Client: The target is the osmotically-inducible protein OsmY from Paraburkholderia: MPTDASAQSQSIAASPARNRPDSELVRDVRRALARTPNLHSTAIHVQARRGVVTLTGWVPQRAQVQRAGSVARSVRGVRQVINHLNVRTRGASGH

The starting antibody Fv, numbered sequentially along its heavy (H:) and light (L:) chains, is: VH: EVQLVESGGGLVQPGGSLRLSCAASGFTFSSYDMNWVRQAPGKGLEWVSWIANKERRTYYADSVKGRFTISRDNAKNSLSLQMNSLRDEDTAVYYCAREVLTSITLYMDVWGQGTTVTVSS VL: DIQMTQSPSSVSASVGDRVTITCRASQGIINNLAWYQQKPGKAPKFLIYAASKLHSGVPSRFSGSGSGTDFTLTISSLQPEDFATYYCLQAFSSDDTFGGGTKVEIK

In silico complex, binder last:
Amino acid sequence: MPTDASAQSQSIAASPARNRPDSELVRDVRRALARTPNLHSTAIHVQARRGVVTLTGWVPQRAQVQRAGSVARSVRGVRQVINHLNVRTRGASGH
Amino acid sequence: EVQLVESGGGLVQPGGSLRLSCAASGFTFSSYDMNWVRQAPGKGLEWVSWIANKERRTYYADSVKGRFTISRDNAKNSLSLQMNSLRDEDTAVYYCAREVLTSITLYMDVWGQGTTVTVSS
Amino acid sequence: DIQMTQSPSSVSASVGDRVTITCRASQGIINNLAWYQQKPGKAPKFLIYAASKLHSGVPSRFSGSGSGTDFTLTISSLQPEDFATYYCLQAFSSDDTFGGGTKVEIK
């Protein structure tokens, strides 16, 4: 299962940016997801509304749903994450 | 009882200004994001503005951006809308509405009864 | 901005009729759609959130369905107190958008 991806955690020593544009949040969340070990992020869609991030699409394992949510929540300026990720395993769903 | 009560509406000439207020009671006001929504006579609902529970972030509809300023005073449980450079098309009933944010969605669950703004030349 | 196209604009119906109202979003909004009821001279009343979940105290004759772009509000057996205007609202983008409304009136 997942290796220790949290060893590369983002720095939280800096104060969160205030009043960040939603487009900047989307970009930073996408970047953070892409850099997270043991997270299949290529099928994750990211949207932001007034600092609230919504994740949609799918990941191959249940643990990755929570990992993606936690990574998104850790990005500076994110107020909340609405996590709509589904689990979709290769060869399990009648492909 | 959860309540929102708007005030400050009235008749104003084009180019004028008004400040609307919304008094909140029966809930922890500082925990909720707030909206203004308006309805022109005989027309549908139009979202106007939103402010975060901590008042650091605001959003405006394009039709009012640069003319209206939303603000809140969490110590006084009040929401305000400063409306400047008013136009005929700003004539409407203005509602304040509480926004609920959950882990799965958001919605406006409690509305005031509205205050009427009439912009007339 | 996300445009919400609500139809029909009005419907004449009798007590006991099944009424169906639709909203179409100009882009996908997942299930970030709410339904509101408004009677003349009154503030809107919250009915449904997340496209299909009934707010507390809303009668079970109301139901919502849909996801993505196409959404439906259904009243399974219209009651006298249901004659009103109904609005959908998307809150997926930063500029919330209401549908144009559907007036349900007595035939």
């Amino acid at each position: 299962m997942p290796t220790d991806a949290s060893a590369q955690s983002q720095s939280i020593a800096a104060s969160p940016a205030r009043n960040r544009p939603d487009s900047e949040l989307v970009r930073d969340v996408r970047r953070a997801l892409a850099r997270t070990p043991n997270l299949h992020s290529t099928a994750i869609h990211v949207q932001a509304r007034r600092g609230v991030v919504t994740l949609t699409g799918w990941v191959p394992q249940r643990a990755q749903v929570q990992r993606a949510g936690s990574v998104a929540r850790s990005v500076r300026g994110v107020r909340q994450v609405i996590n709509h990720l589904n689990v979709r395993t290769r060869g399990a769903s009648g492909h | 009882e959860v309540q929102l009560v708007e005030s400050g509406g009235g008749l104003v000439q084009p180019g004028g200004s008004l400040r609307l207020s919304c008094a909140a009671s029966g809930f922890t006001f500082s925990s909720y994001d707030m909206n203004w929504v308006r309805q022109a006579p005989g027309k549908g609902l139009e979202w106007v503005s939103w402010i975060a529970n901590k008042e650091r972030r605001t959003y405006y509809a394009d039709s009012v951006k640069g003319r209206f300023t939303i603000s809140r005073d969490n110590a006084k449980n009040s929401l305000s809308l400063q409306m400047n450079s008013l136009r005929d098309e700003d004539t409407a009933v203005y509602y304040c509405a509480r926004e609920v944010l959950t882990s799965i969605t958001l919605y406006m669950d409690v509305w005031g009864q509205g205050t009427t703004v009439t912009v007339s030349s | 901005d996300i445009q919400m196209t609500q139809s029909p604009s009005s419907v004449s119906a009798s007590v006991g009729d099944r009424v169906t109202i639709t909203c179409r979003a100009s882009q996908g909004i997942i299930n970030n759609l709410a339904w509101y009821q408004q009677k003349p001279g009154k503030a809107p009343k919250f009915l449904i959130y997340a496209a299909s979940k009934l707010h507390s105290g809303v009668p079970s004759r109301f139901s919502g369905s849909g996801s993505g772009t196409d959404f439906t509000l259904t009243i399974s057996s219209l009651q006298p107190e249901d004659f009103a205007t109904y609005y959908c609202l998307q809150a997926f983008s930063s500029d919330d958008t209401f549908g144009g409304g559907t007036k349900v009136e007595i035939k």

Consultant: All structures and outcomes here come from computational predictions, not from experiments.

Client: What does L:N32F do?

Consultant: It is predicted to strengthen binding. In CDR-L1, L:N32 has no stable contact, whereas phenylalanine lies against the target's strand residues T54 and I82, and the pose shifts. The ring probably helps by covering their nonpolar surfaces. This variant becomes the reference, the design that further swaps build on and are compared with.

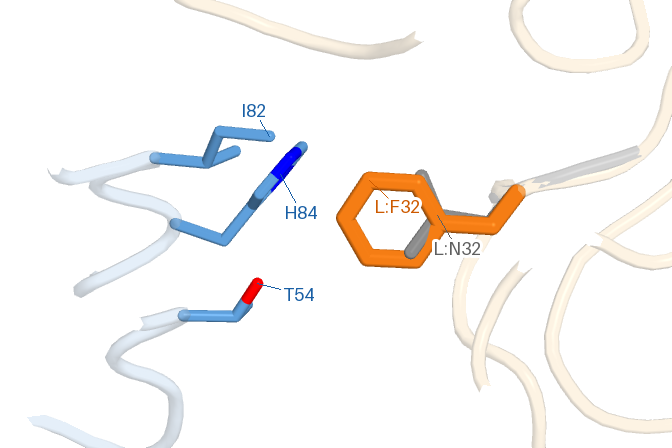
L:N32F near target T54, I82 and H84 (blue), with the old side chain gray, the new one orange and the old binder overlaid on the new pose. Here and below, any dashes link polar atoms that lie close in one sampled model; some don't hold up in repeat predictions, and the text doesn't count them.

Client: And H:L101M + L:F32W?

Consultant: The pair is predicted to weaken binding, so the reference stays. In CDR-H3, methionine touches target V52 and Q80 just as leucine does. Tryptophan keeps T54 but trades I82 for Q47, while the pose shifts and contacts rearrange elsewhere. Leaving hydrophobic I82 may be the cost, though neither swap can be blamed alone.

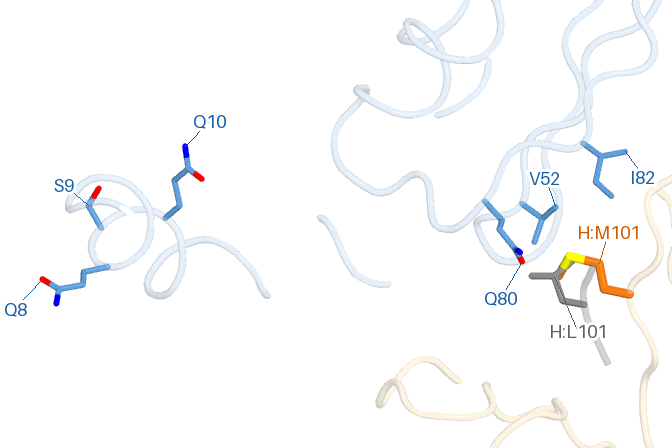
H:L101M with target V52, Q80 and I82.

Client: How does L:I30N fare?

Consultant: Predicted binding is about the same, and the swap is not kept. Isoleucine in CDR-L1 rests on target T56, which asparagine only grazes. Meanwhile L:F32 gains contact with target H84, perhaps offsetting that loss.

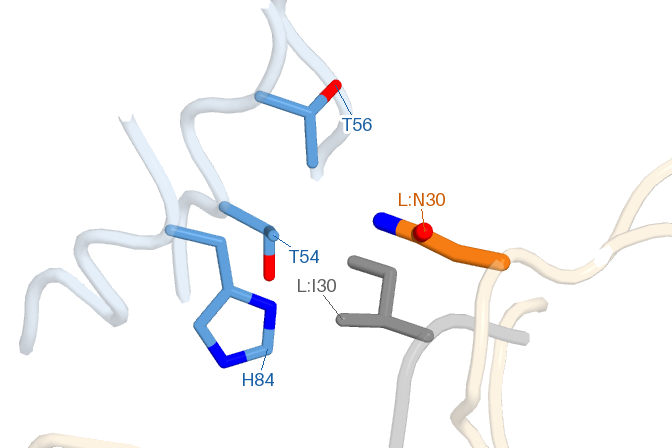
L:I30N beside target T54, T56 and H84.

Client: What about H:L101V + H:S103F?

Consultant: These CDR-H3 swaps leave predicted binding essentially unchanged. The smaller valine still reaches target V52 and Q80. H:S103 skims V81, I82 and N83, while phenylalanine settles against P2 and Q80. The added packing brings no evident net benefit, and neither swap carries forward.

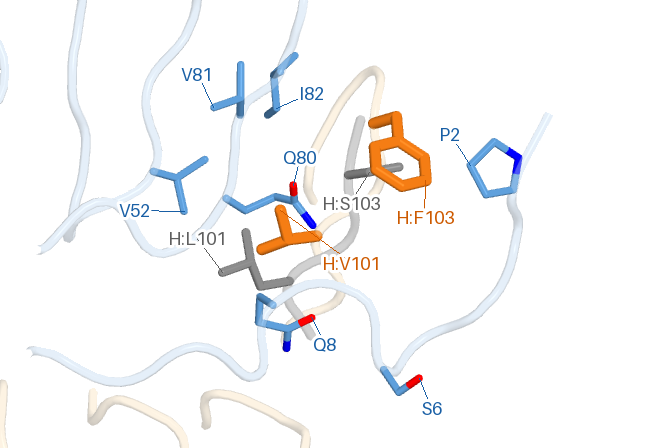
H:L101V + H:S103F among target P2, V52, Q80, V81 and I82.

Client: What happens with H:D33E + H:A52V?

Consultant: There is no clear change in predicted binding, so the reference stands. Glutamate preserves the CDR-H1 aspartate's salt bridge to target R79, suggesting that either acid can serve. In CDR-H2, valine presses on R79 where alanine hardly reaches it, but H:R57 stops packing against target R50.

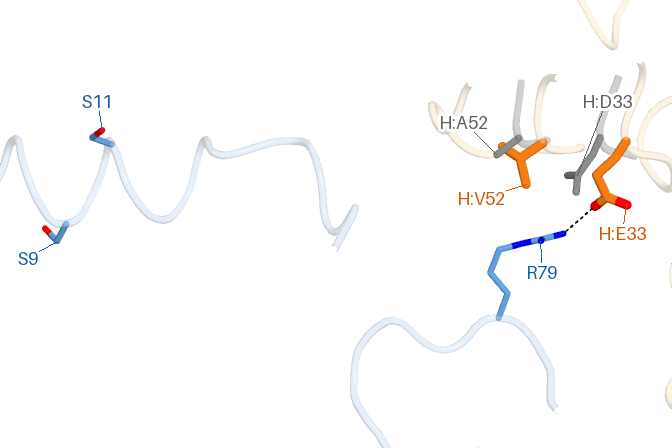
H:D33E + H:A52V with target S9, S11 and R79.

Client: And H:I104F?

Consultant: It is predicted to be neutral and is set aside. Either residue at this CDR-H3 position makes a backbone hydrogen bond to target H84. A main-chain contact plausibly cares little which of these side chains is attached.

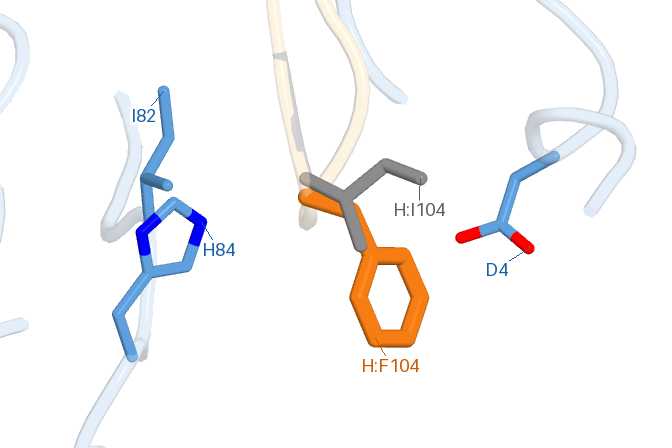
H:I104F near target D4, I82 and H84.

Client: What does H:R56N do?

Consultant: Predicted binding holds steady, and arginine stays. Both residues merely brush target R18 and N19 from CDR-H2. Removing a positive charge near R18 could ease repulsion, but the contact seems too marginal to matter.

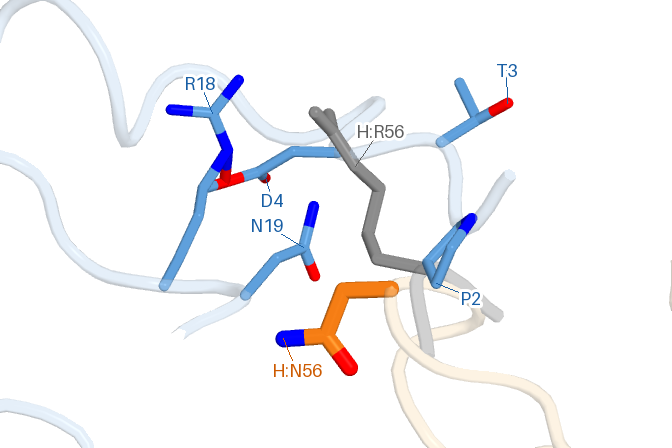
H:R56N with target R18 and N19, the old binder overlaid on the new pose.

Client: How about L:S94A?

Consultant: It makes little difference to predicted binding and is not adopted. Alanine in CDR-L3 retains the backbone hydrogen bond to target R50, but loses serine's bonds to D22 and the R50 main chain. Those hydroxyl bonds may be worth little more than bonds to water.

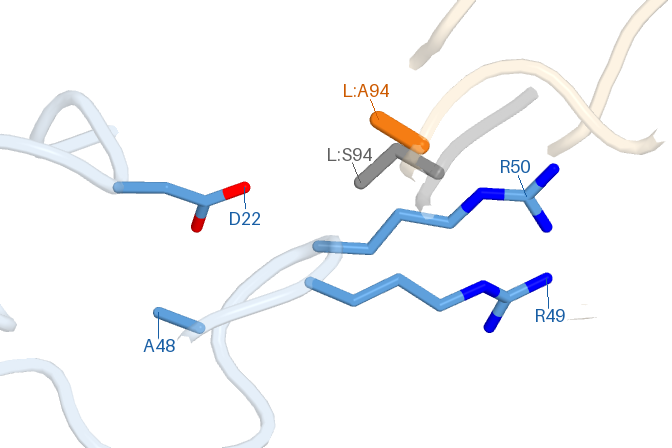
L:S94A beside target D22, A48, R49 and R50.

Client: What comes of H:W50Q + L:D96Y?

Consultant: Together they are predicted to impair binding severely, and both are dropped. In the reference, H:W50 in CDR-H2 lies against target R50 and R79, while L:D96 in CDR-L3 forms salt bridges with R49 and R50. The variant cannot be placed reliably, so its contacts are unknown. Removing an aromatic face and a negative charge from these arginines is a plausible cause, but each swap's share is unclear.

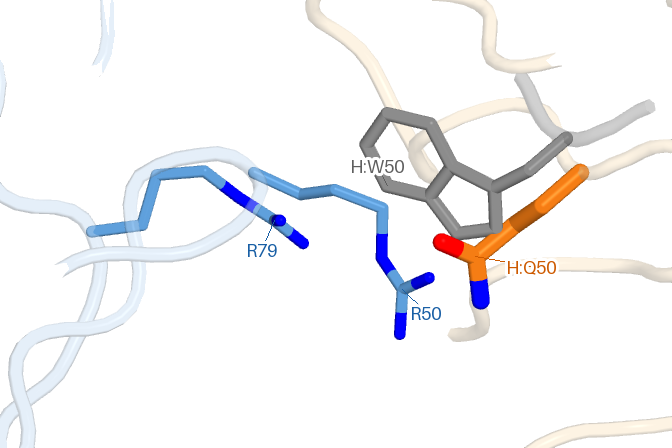
H:W50Q with target R50 and R79.

Client: And H:Y32S?

Consultant: Binding is predicted to stay much the same, so tyrosine remains. Neither residue at this CDR-H1 position engages the target consistently, which probably explains the indifference.

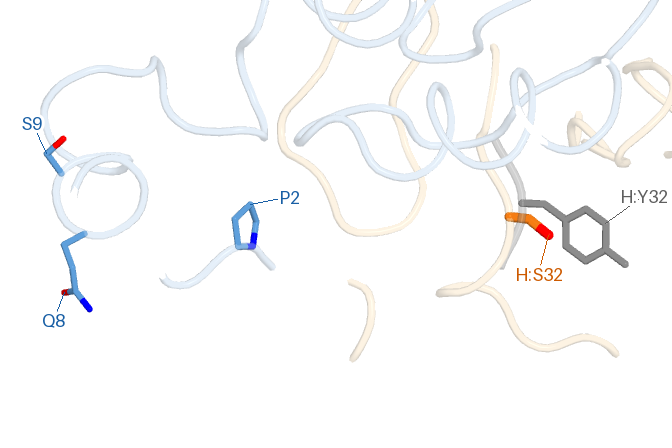
H:Y32S with target P2, Q8 and S9.

Client: How does H:R57T + L:F92Y compare?

Consultant: It is roughly level with the reference in predicted binding and is not kept. In CDR-H2, threonine still touches target N19 but gives up arginine's packing against R50 and its backbone hydrogen bond to N19; H:T58 now makes such a bond instead. In CDR-L3, tyrosine keeps phenylalanine's contact with Q47 and adds hydrogen bonds to it. Gains and losses may cancel.

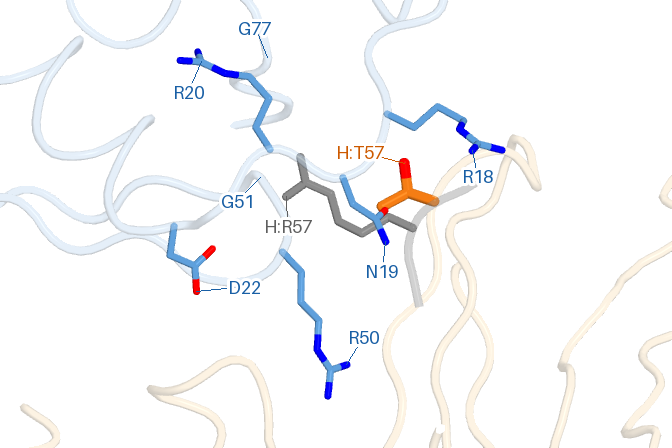
H:R57T near target N19, D22 and R50.

Client: What about H:D33W?

Consultant: This swap is predicted to impair binding, so aspartate stays. The salt bridge to target R79 gives way to packing against V52, the pose moves, and H:R57 no longer leans on R50. Since the glutamate variant is tolerated, the lost charge, the added bulk or both are likely responsible.

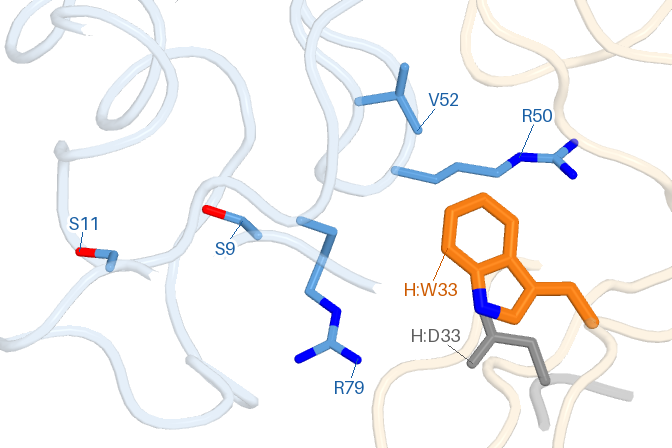
H:D33W among target R50, V52 and R79.

Client: And L:I30Y?

Consultant: Tyrosine here is predicted to weaken binding and is left out. It rests on target T56 as isoleucine does and even adds a hydrogen bond, so the contacts do not explain the result. With asparagine tolerated, a large ring may simply fit less well.

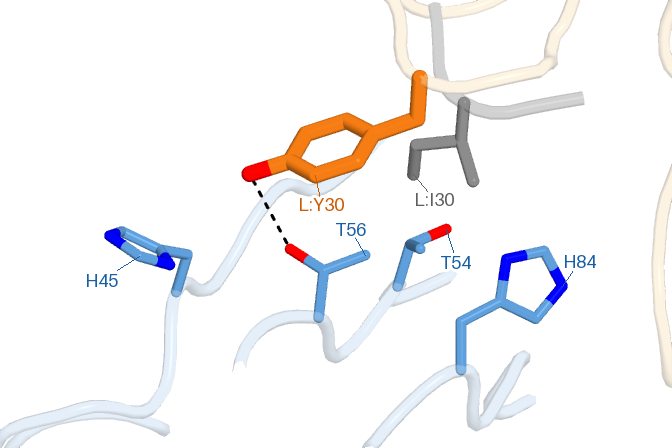
L:I30Y beside target H45, T54, T56 and H84.

Client: What does L:A91L do?

Consultant: It is predicted to improve binding, and it joins L:N32F in the reference. This CDR-L3 position keeps its backbone hydrogen bond to target R49, and leucine now also nestles against that residue, while H:L106 loses its packing there. Arginine has a long hydrocarbon stem, which leucine probably covers better than alanine can.

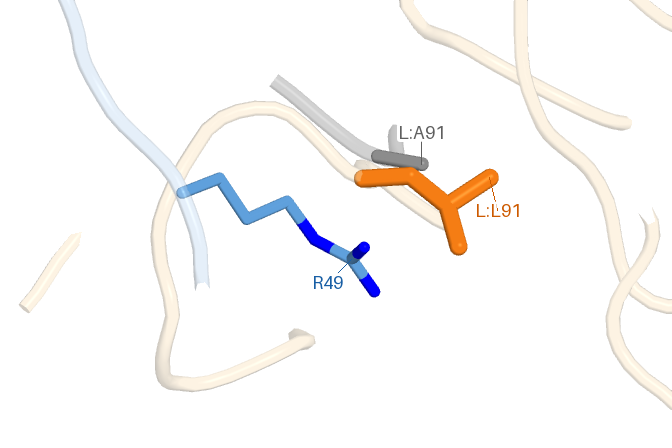
L:A91L with target R49.

Client: What about L:D96Y by itself?

Consultant: It is predicted to weaken binding greatly, so aspartate stays. Tyrosine touches and hydrogen-bonds to target R50, but aspartate's salt bridges to R49 and R50 vanish. Also lost are the H:E99 salt bridge to R49, framework H:W47 packing against R50, and the H:R57 hydrogen bond to the G77 backbone. The small acid appears to support a wider network.

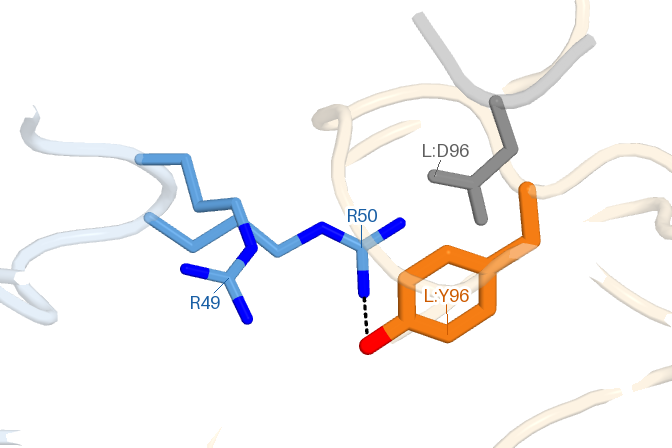
L:D96Y with target R49 and R50.

Client: And H:Y59H + H:L106F?

Consultant: The pair is predicted to strengthen binding, and both swaps enter the reference. In CDR-H3, leucine only grazes target R49 and I82, whereas phenylalanine sits against R49, V52 and I82. In CDR-H2, histidine has no lasting contact, giving up tyrosine's hydrogen bond to D22 and packing against R50. Elsewhere, H:N35 gains a hydrogen bond to R50, and H:R57 loses one to that residue's backbone. Fuller packing may outweigh the losses, but no variant separates these swaps.

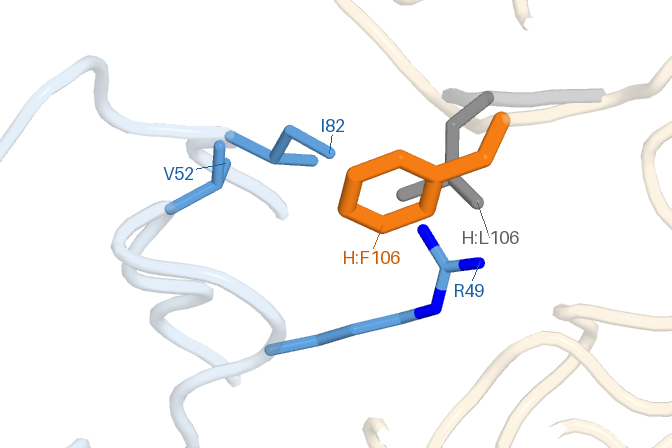
H:L106F with target R49, V52 and I82, the old binder overlaid on the new pose.

Client: Which design ranks highest overall?

Consultant: The one carrying L:N32F + L:A91L + H:Y59H + H:L106F. It has a confidently modelled interface and is predicted to bind far better than the start: VH: EVQLVESGGGLVQPGGSLRLSCAASGFTFSSYDMNWVRQAPGKGLEWVSWIANKERRTHYADSVKGRFTISRDNAKNSLSLQMNSLRDEDTAVYYCAREVLTSITFYMDVWGQGTTVTVSS VL: DIQMTQSPSSVSASVGDRVTITCRASQGIINFLAWYQQKPGKAPKFLIYAASKLHSGVPSRFSGSGSGTDFTLTISSLQPEDFATYYCLQLFSSDDTFGGGTKVEIK

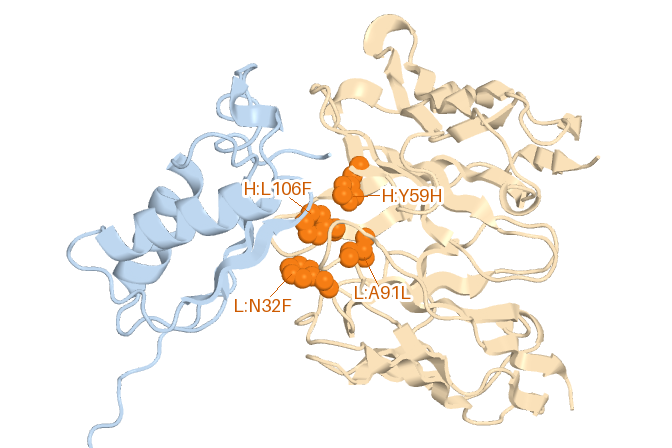
The whole final complex, with the target pale blue, the binder pale orange and side chains that differ from the start as orange spheres.

Client: What does this target want from a binder?

Consultant: The predictions favor acids facing its arginines: L:D96 and H:E99 at R49 and R50, and H:D33 at R79, with H:W47 and H:W50 lying against R50. They also favor hydrophobic cover on its strands: phenylalanine at L:32 over T54 and I82, and leucine at L:91 against R49. Phenylalanine at H:106 fits that pattern, though its support comes only alongside H:Y59H.

They show little to gain from the swaps at H:Y32, H:R56, H:I104 or L:S94. They disfavor bulky aromatics in place of H:D33 or especially L:D96, tyrosine at L:30, and possibly tryptophan at L:32. Added bulk seems most useful where it covers nonpolar surface while leaving the salt bridges intact.